Designing a helical minibinder against a probable zinc-binding domain

The surface covered by the binder combined a patch of phenylalanines, a loop with exposed backbone, and a stretch rich in arginine and lysine. It belonged to a probable zinc-binding domain-containing protein, and the binder had 81 residues and three helices.

Target sequence: MSTGGHSVSYQDKTIKCRDCGQDFVFSASEQQFFAEKGFTNEPKRCPTCRRAKRDSTSSAQGNQRTW

Starting binder: SSSSSSSAVIEAILIRRLNELQGMVEELQKTKDPKLLAATLDRWRRLHAYFQANRAKLSIKVLEVLRDQIDDAKDEIKAAS

Modelled complex:
């Protein structure tokens, strides 16, 4: 096995979701965006769980909060 | 003045502070030091308040990533407390 590979290239990678445990893809395009903006850490939750969490928090989304 | 790229400046500040917080969280998980816990929580609260105050100035993609990673950091701090 070669010992090279010091540099990071943007390739799709699989990350395990912390909420559901399923693998999701962190695309090369998103990795490039993260690097461009300076984010050093990858997402830890899949898009499905992120959407589900947002939905459960906003279940009464038809109305503006009064407080 | 010319922070005409004020949204870009705000994004850069938020992202830098998030990266620093994430390092503090990692150290907290290793050491469980109560002083570090208090400092990390204070830094999280300040970051979260600054993020919420400036949500309207962020691009949607940056906003979503910041929201998600700030929330992840909160969960990690709670797990280490």
């Amino acid at each position: 096995m070669s010992t090279g590979g010091h540099s990071v290239s943007y390739q799709d990678k699989t990350i395990k979701c912390r909420d559901c445990g399923q693998d999701f893809v962190f695309s090369a395009s998103e990795q490039q965006f993260f690097a461009e903006k300076g984010f050093t850490n990858e997402p830890k939750r899949c898009p499905t769980c992120r959407r589900a969490k947002r939905d459960s928090t906003s279940s009464a989304q038809g109305n503006q909060r009064t407080w | 003045s010319s922070s005409s790229s004020s949204s870009a400046v705000i994004e850069a500040i938020l992202i830098r502070r998030l990266n620093e917080l994430q390092g503090m969280v990692e150290e907290l998980q290793k050491t469980k030091d109560p002083k570090l816990l208090a400092a990390t929580l204070d830094r999280w609260r300040r970051l979260h308040a600054y993020f919420q105050a400036n949500r309207a100035k962020l691009s949607i993609k940056v906003l979503e990533v910041l929201r998600d990673q700030i929330d992840d950091a909160k969960d990690e701090i709670k797990a280490a407390s």

Every structure and outcome here was computed, and no binding was measured. Mutations always refer to the binder. Each variant was built on, and compared with, the best design so far, called the incumbent.

At the start, the binder's Ile15, Leu18, Val65 and Leu66 gathered around target Phe39. Its Asn19, Gln22 and Gln69 hydrogen-bonded to the adjoining loop, while acidic residues on helix 3 faced the basic stretch.

Q69Y/D72Y/D75W weakened predicted binding. The new aromatic rings on helix 3 all found contacts, but the binder's positions 71, 72 and 75 lost salt bridges to target Arg45 or Lys53. The added bulk may not have repaid that loss of charge pairing.

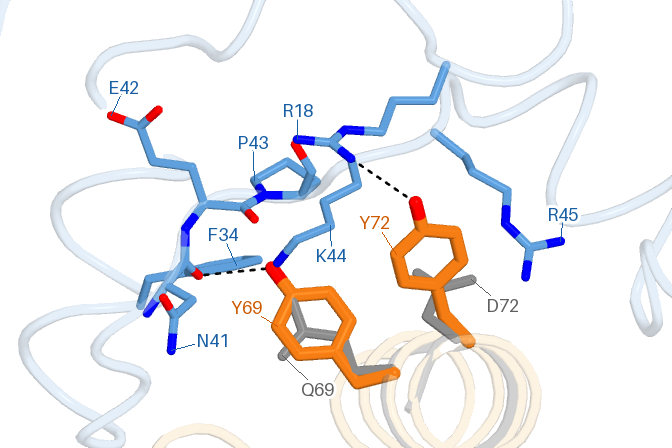
Q69Y and D72Y near target Arg18, Asn41 and Arg45, with the old binder laid onto the new pose, old side chains gray, new ones orange and target residues blue. Each close-up shows one of several predicted models, with close polar atoms joined by dashes; the discussion ignores those that don't recur across predictions.

K61R/D68N/Q69L was predicted to be neutral and was not kept. Binder Arg61 lay against target Phe33, as the lysine had. Asn68 replaced a salt bridge to target Arg50 with a backbone hydrogen bond, and Leu69 traded its bond to target Asn41 for contact with Phe39. Gains and losses may have cancelled.

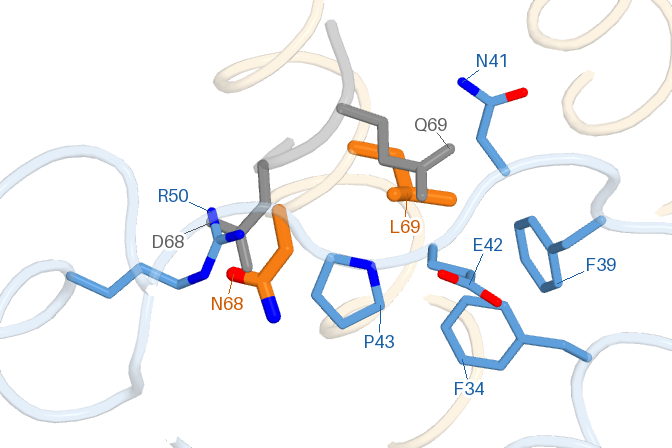
Q69L and D68N with target Phe39, Asn41 and Arg50.

V62T/D71N/D72Y came out ahead in the prediction and became the incumbent. Binder Tyr72 gave up a salt bridge but lay against target Arg18, Lys44 and Arg45, whose long side chains can cradle a ring. Thr62 and Asn71 only grazed the target, while binder Asp68 gained a salt bridge to target Arg54. D72Y had also appeared in a losing variant, so it did not guarantee a gain.

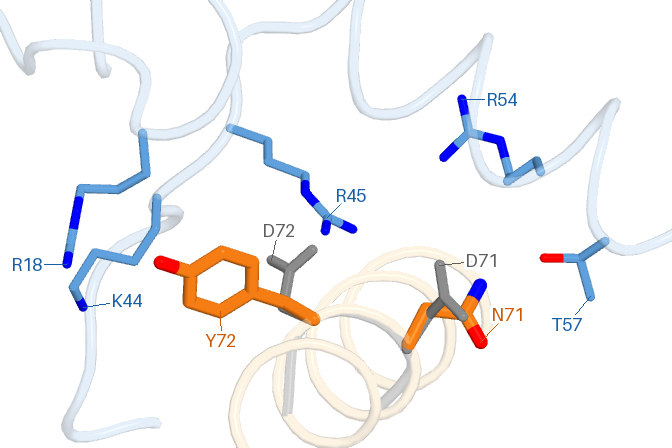
D72Y and D71N near target Arg18, Lys44, Arg45 and Arg54, with the old binder laid onto the new pose.

With N19D/D68H/Q69S, predicted binding was far weaker. The complex could not be placed reliably, leaving the new contacts unknown. Binder Asn19, on helix 1, had hydrogen-bonded to target Gly38 and Thr40, and aspartate lacks its donor group. That was one possible cause, since the other mutations also replaced polar anchors.

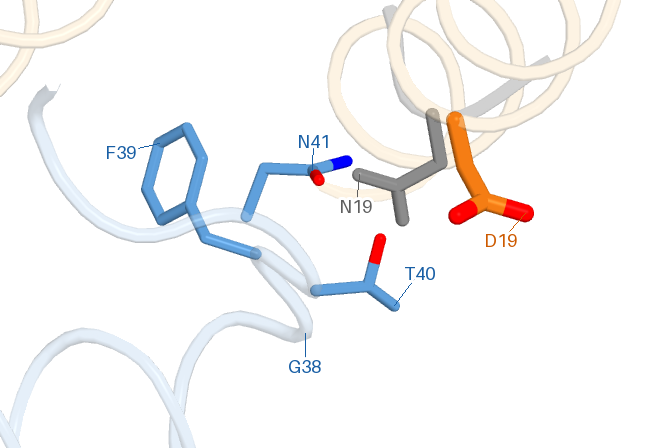
N19D beside target Gly38 to Asn41, with the variant laid onto the earlier pose.

N19H/L66F/K78E also fell far behind in the prediction. Binder His19 kept the hydrogen bond to target Gly38 but lost those to Thr40. Phe66 still met target Phe39, and Glu78 made no lasting contact. The binder shifted, suggesting that the larger side chains fitted the loop poorly.

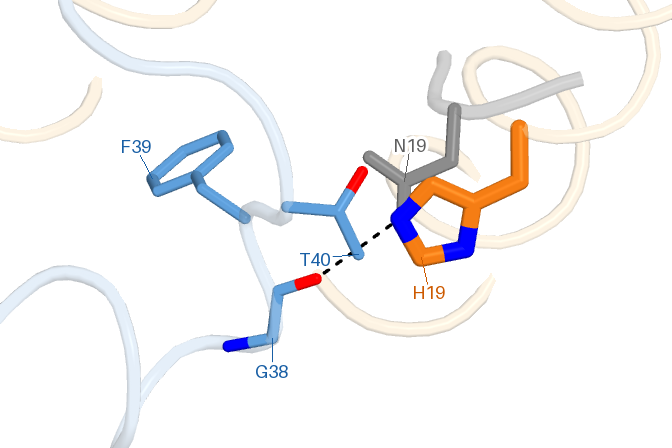
N19H with target Gly38, Phe39 and Thr40.

L41K/Q52M/S81Q strengthened predicted binding and was carried forward. None of the replaced residues had steadily touched the target. Now the binder's Lys41 and Trp44 on helix 2, and Lys74 on helix 3, met the target's terminal Trp67. Gln81 brushed it, while Met52 stayed clear. Lysine's hydrocarbon stem and positive tip both suit an aromatic ring, so this new site plausibly explained the gain.

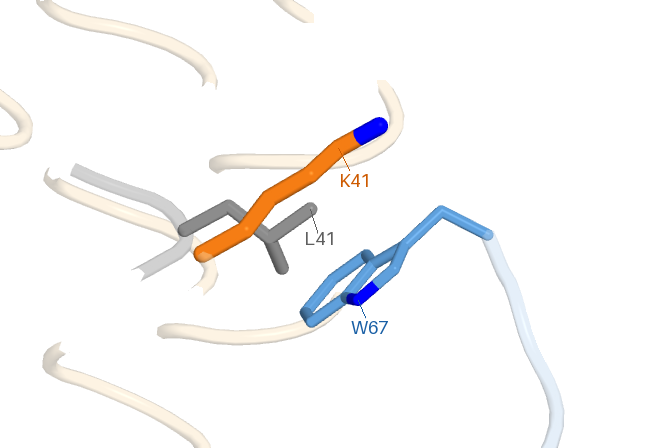
L41K with target Trp67.

V65A/D68S/D75E was predicted to be deleterious. Binder Ala65 still touched target Phe34 and Phe39, though with a smaller side chain. Ser68 lost the salt bridge to target Arg54, and Glu75 lost those to Arg45 and Lys53. Keeping the charge at position 75 did not preserve the pairing.

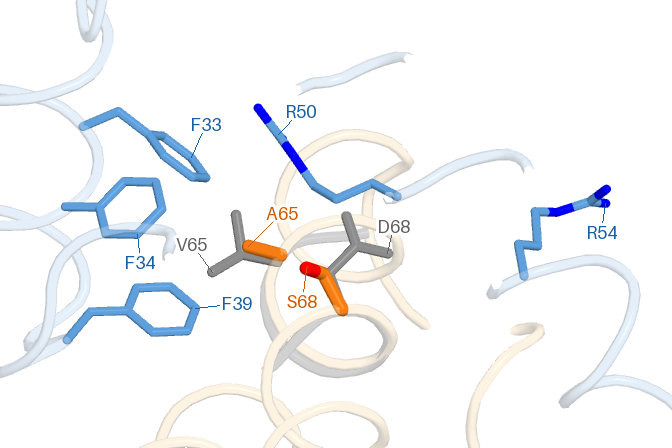
V65A and D68S with target Phe34, Phe39, Arg50 and Arg54.

Predicted binding was stronger with S6L/K61R/R67H, which became the incumbent. Binder Arg61 kept the contact with target Phe33 and added a salt bridge to Glu30, absent when K61R was tried earlier. His67 stayed against target Arg54 without the former clash of positive charges, and Leu6 made no steady contact. Either electrostatic change could have helped.

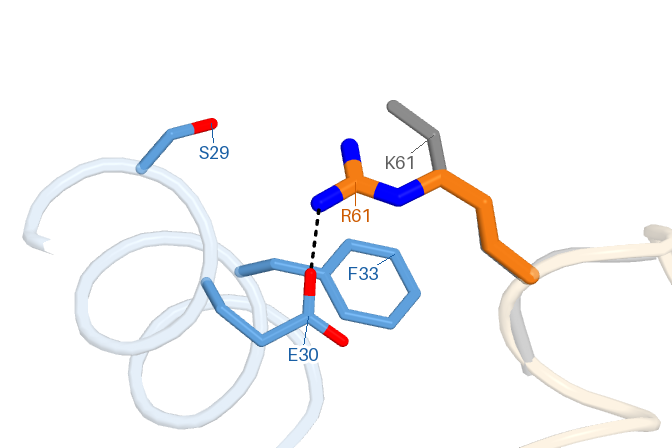
K61R with target Ser29, Glu30 and Phe33.

S3M/S7A/A49S left predicted binding essentially unchanged, and the incumbent stayed. These positions on helices 1 and 2 had no steady target contact before or after.

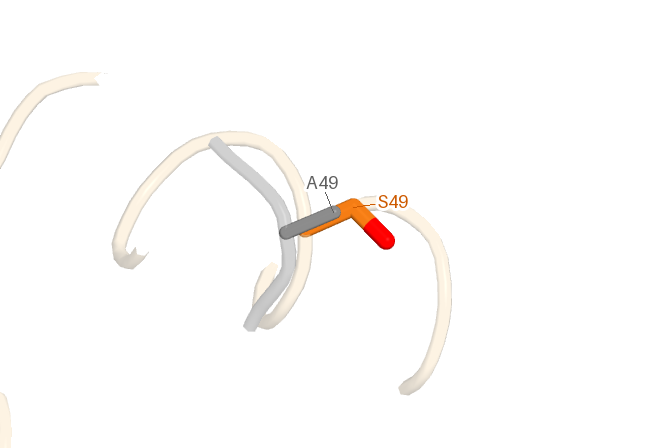
A49S, with no target residue close enough to draw.

E11L/R61Q/K78M came out behind in the prediction. The new binder residues still touched target Lys37, Phe33 and Trp67, respectively. However, the salt bridges from position 11 to target Lys37 and from 61 to target Glu30 vanished, as did binder Asp68's to target Arg54. Contact alone apparently could not replace charge pairing.

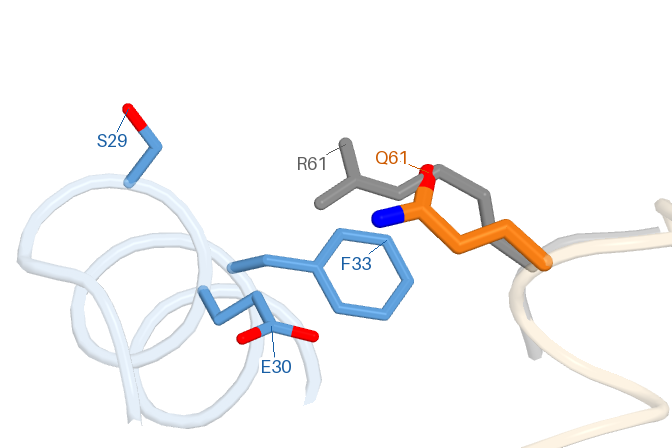
R61Q with target Ser29, Glu30 and Phe33.

L18D/L66K/H67Q made predicted binding much weaker. Binder Asp18 abandoned target Phe39, Lys66 brought a charge up to that ring, and Gln67 remained against target Arg54. Hydrogen bonds to target Asn41 were also lost or rearranged. Putting charges into the greasy cluster was the likely cost.

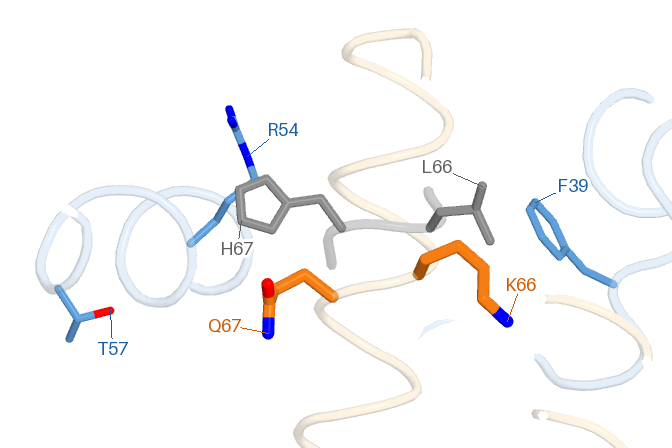
H67Q and L66K with target Phe39, Arg54 and Thr57.

D68E/K74R/I77H was predicted to be strongly deleterious. The longer binder Glu68 paired with target Arg45 instead of Arg54. Arg74 and His77 still touched target Trp67, but binder Gln81 lost a hydrogen bond to its backbone. These modest changes did not fully explain so large a drop.

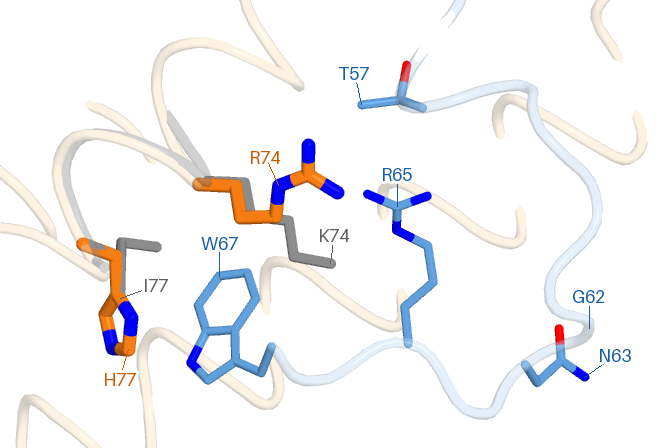
K74R and I77H with target Thr57, Asn63, Arg65 and Trp67.

For Q22H/D68Q/I77L, predicted binding was weaker. Binder His22 touched target Asn41 without glutamine's hydrogen bond, and Gln68 stayed against target Arg50 but lost the salt bridge to Arg54. Leu77 retained contact with target Trp67, so the polar losses seemed the likelier cause.

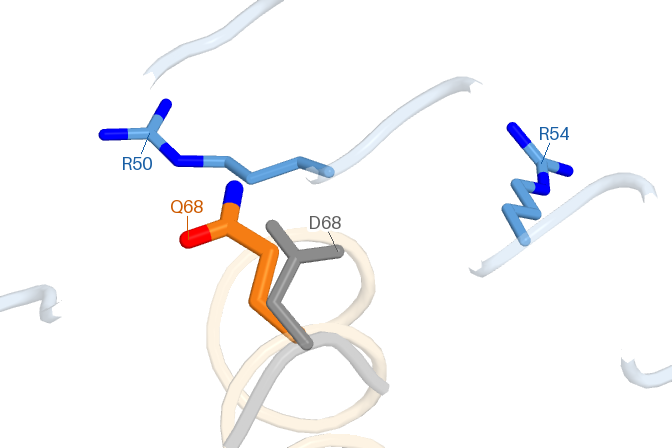
D68Q with target Arg50 and Arg54.

R61Y/N71R/K78L finished far behind in the prediction. Binder Tyr61 reduced the salt bridge with target Glu30 to a hydrogen bond, while Leu78 still met target Trp67. Arg71 placed a positive charge beside target Arg45 and Lys53, and binder Asp68 lost its bridge to target Arg54. Repulsion probably contributed, despite new contacts elsewhere on helix 3.

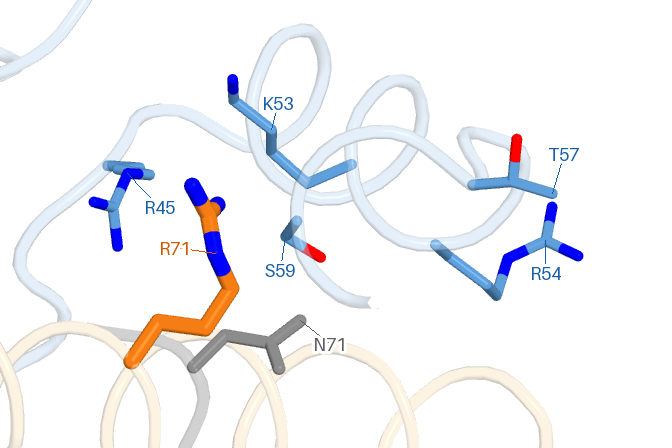
N71R with target Arg45, Lys53 and Arg54.

E11D/N19Y/K41L sharply weakened predicted binding. Binder Asp11 preserved the salt bridge to target Lys37, but Tyr19 touched target Thr40 without asparagine's hydrogen bonds. The binder's Leu41, Ile77 and Lys78 all lost contact with target Trp67. Two separate sites therefore suffered together.

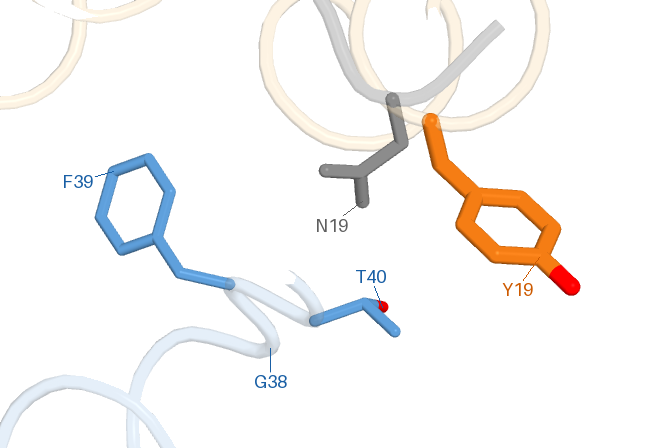
N19Y with target Gly38, Phe39 and Thr40.

K41L/R61Y/K74V was likewise predicted to be highly deleterious. Binder Tyr61 again offered target Glu30 only a hydrogen bond. Neither Leu41 nor Val74 held target Trp67, and the binder's Trp44, Ile77 and Lys78 released it too. This suggested that the lysines supported the whole site.

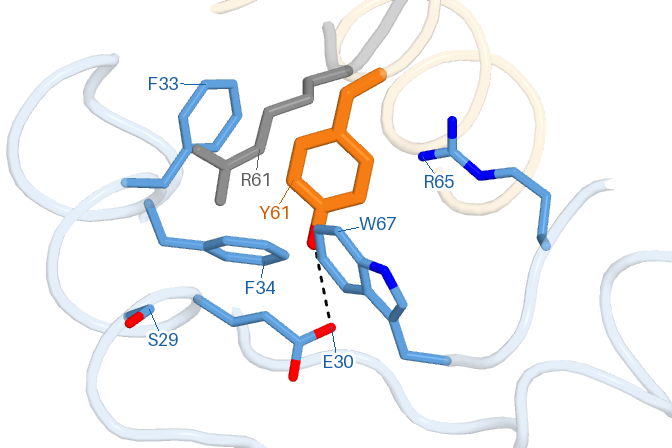
R61Y with target Glu30, Phe33, Phe34 and Trp67.

R45N/N71Q/K74L came out behind in the prediction. Binder Asn45 hydrogen-bonded to target Trp67 where arginine had rested against it, Leu74 kept contact with that residue, and Gln71 remained peripheral. Binder Gln81 lost its hydrogen bond to the tryptophan's backbone, which may have loosened the site.

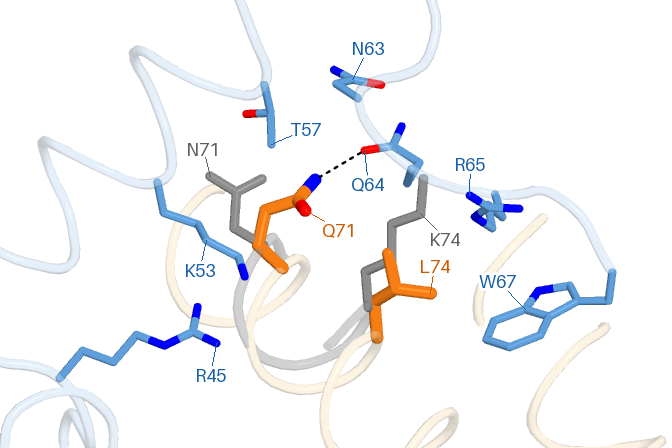
K74L and N71Q with target Arg45, Asn63, Gln64 and Trp67.

The best design overall combined V62T/D71N/D72Y, L41K/Q52M/S81Q and S6L/K61R/R67H. Its interface was modelled with confidence, and its predicted binding was far stronger than that of the starting design.

Final binder: SSSSSLSAVIEAILIRRLNELQGMVEELQKTKDPKLLAATKDRWRRLHAYFMANRAKLSIRTLEVLHDQINYAKDEIKAAQ

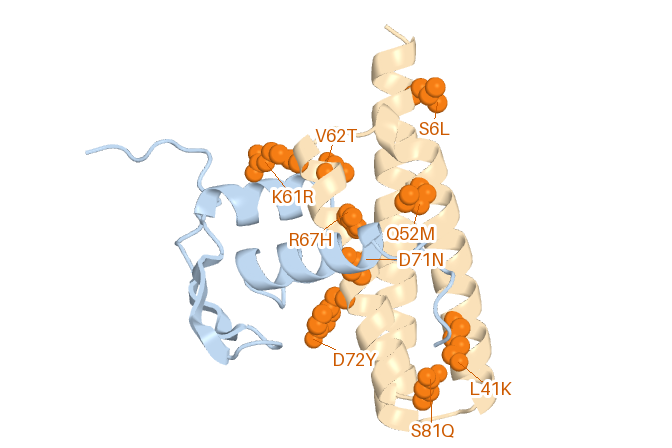
The whole final complex, with the target pale blue, the binder pale orange and side chains that differ from the start shown as orange spheres.

Because mutations always came in groups, the preferences of individual positions remained inferences. Around target Phe34 and Phe39, the predictions favored aliphatic side chains at binder positions 15, 18, 65 and 66. Along the target loop from Gly38 to Asn41, they favored hydrogen-bonding amides at binder positions 19, 22 and 69, especially Asn19, where every replacement belonged to a much poorer variant.

Charges were best matched locally: binder Glu11 to target Lys37, Arg61 to target Glu30, Asp68 to target Arg54, and Asp75 to target Arg45 and Lys53. Binder His67 and Tyr72 supplied rings against that basic stretch. For target Trp67, the predictions favored a pocket of binder Trp44 and Ile77, lined by the long, positive Lys41, Arg45, Lys74 and Lys78, with Gln81 bonding to the backbone. They argued against charges beside target Phe39, positive residues at binder positions 67 and 71, lengthening the paired aspartates, and replacing the lysines around the target's tryptophan with hydrophobic side chains.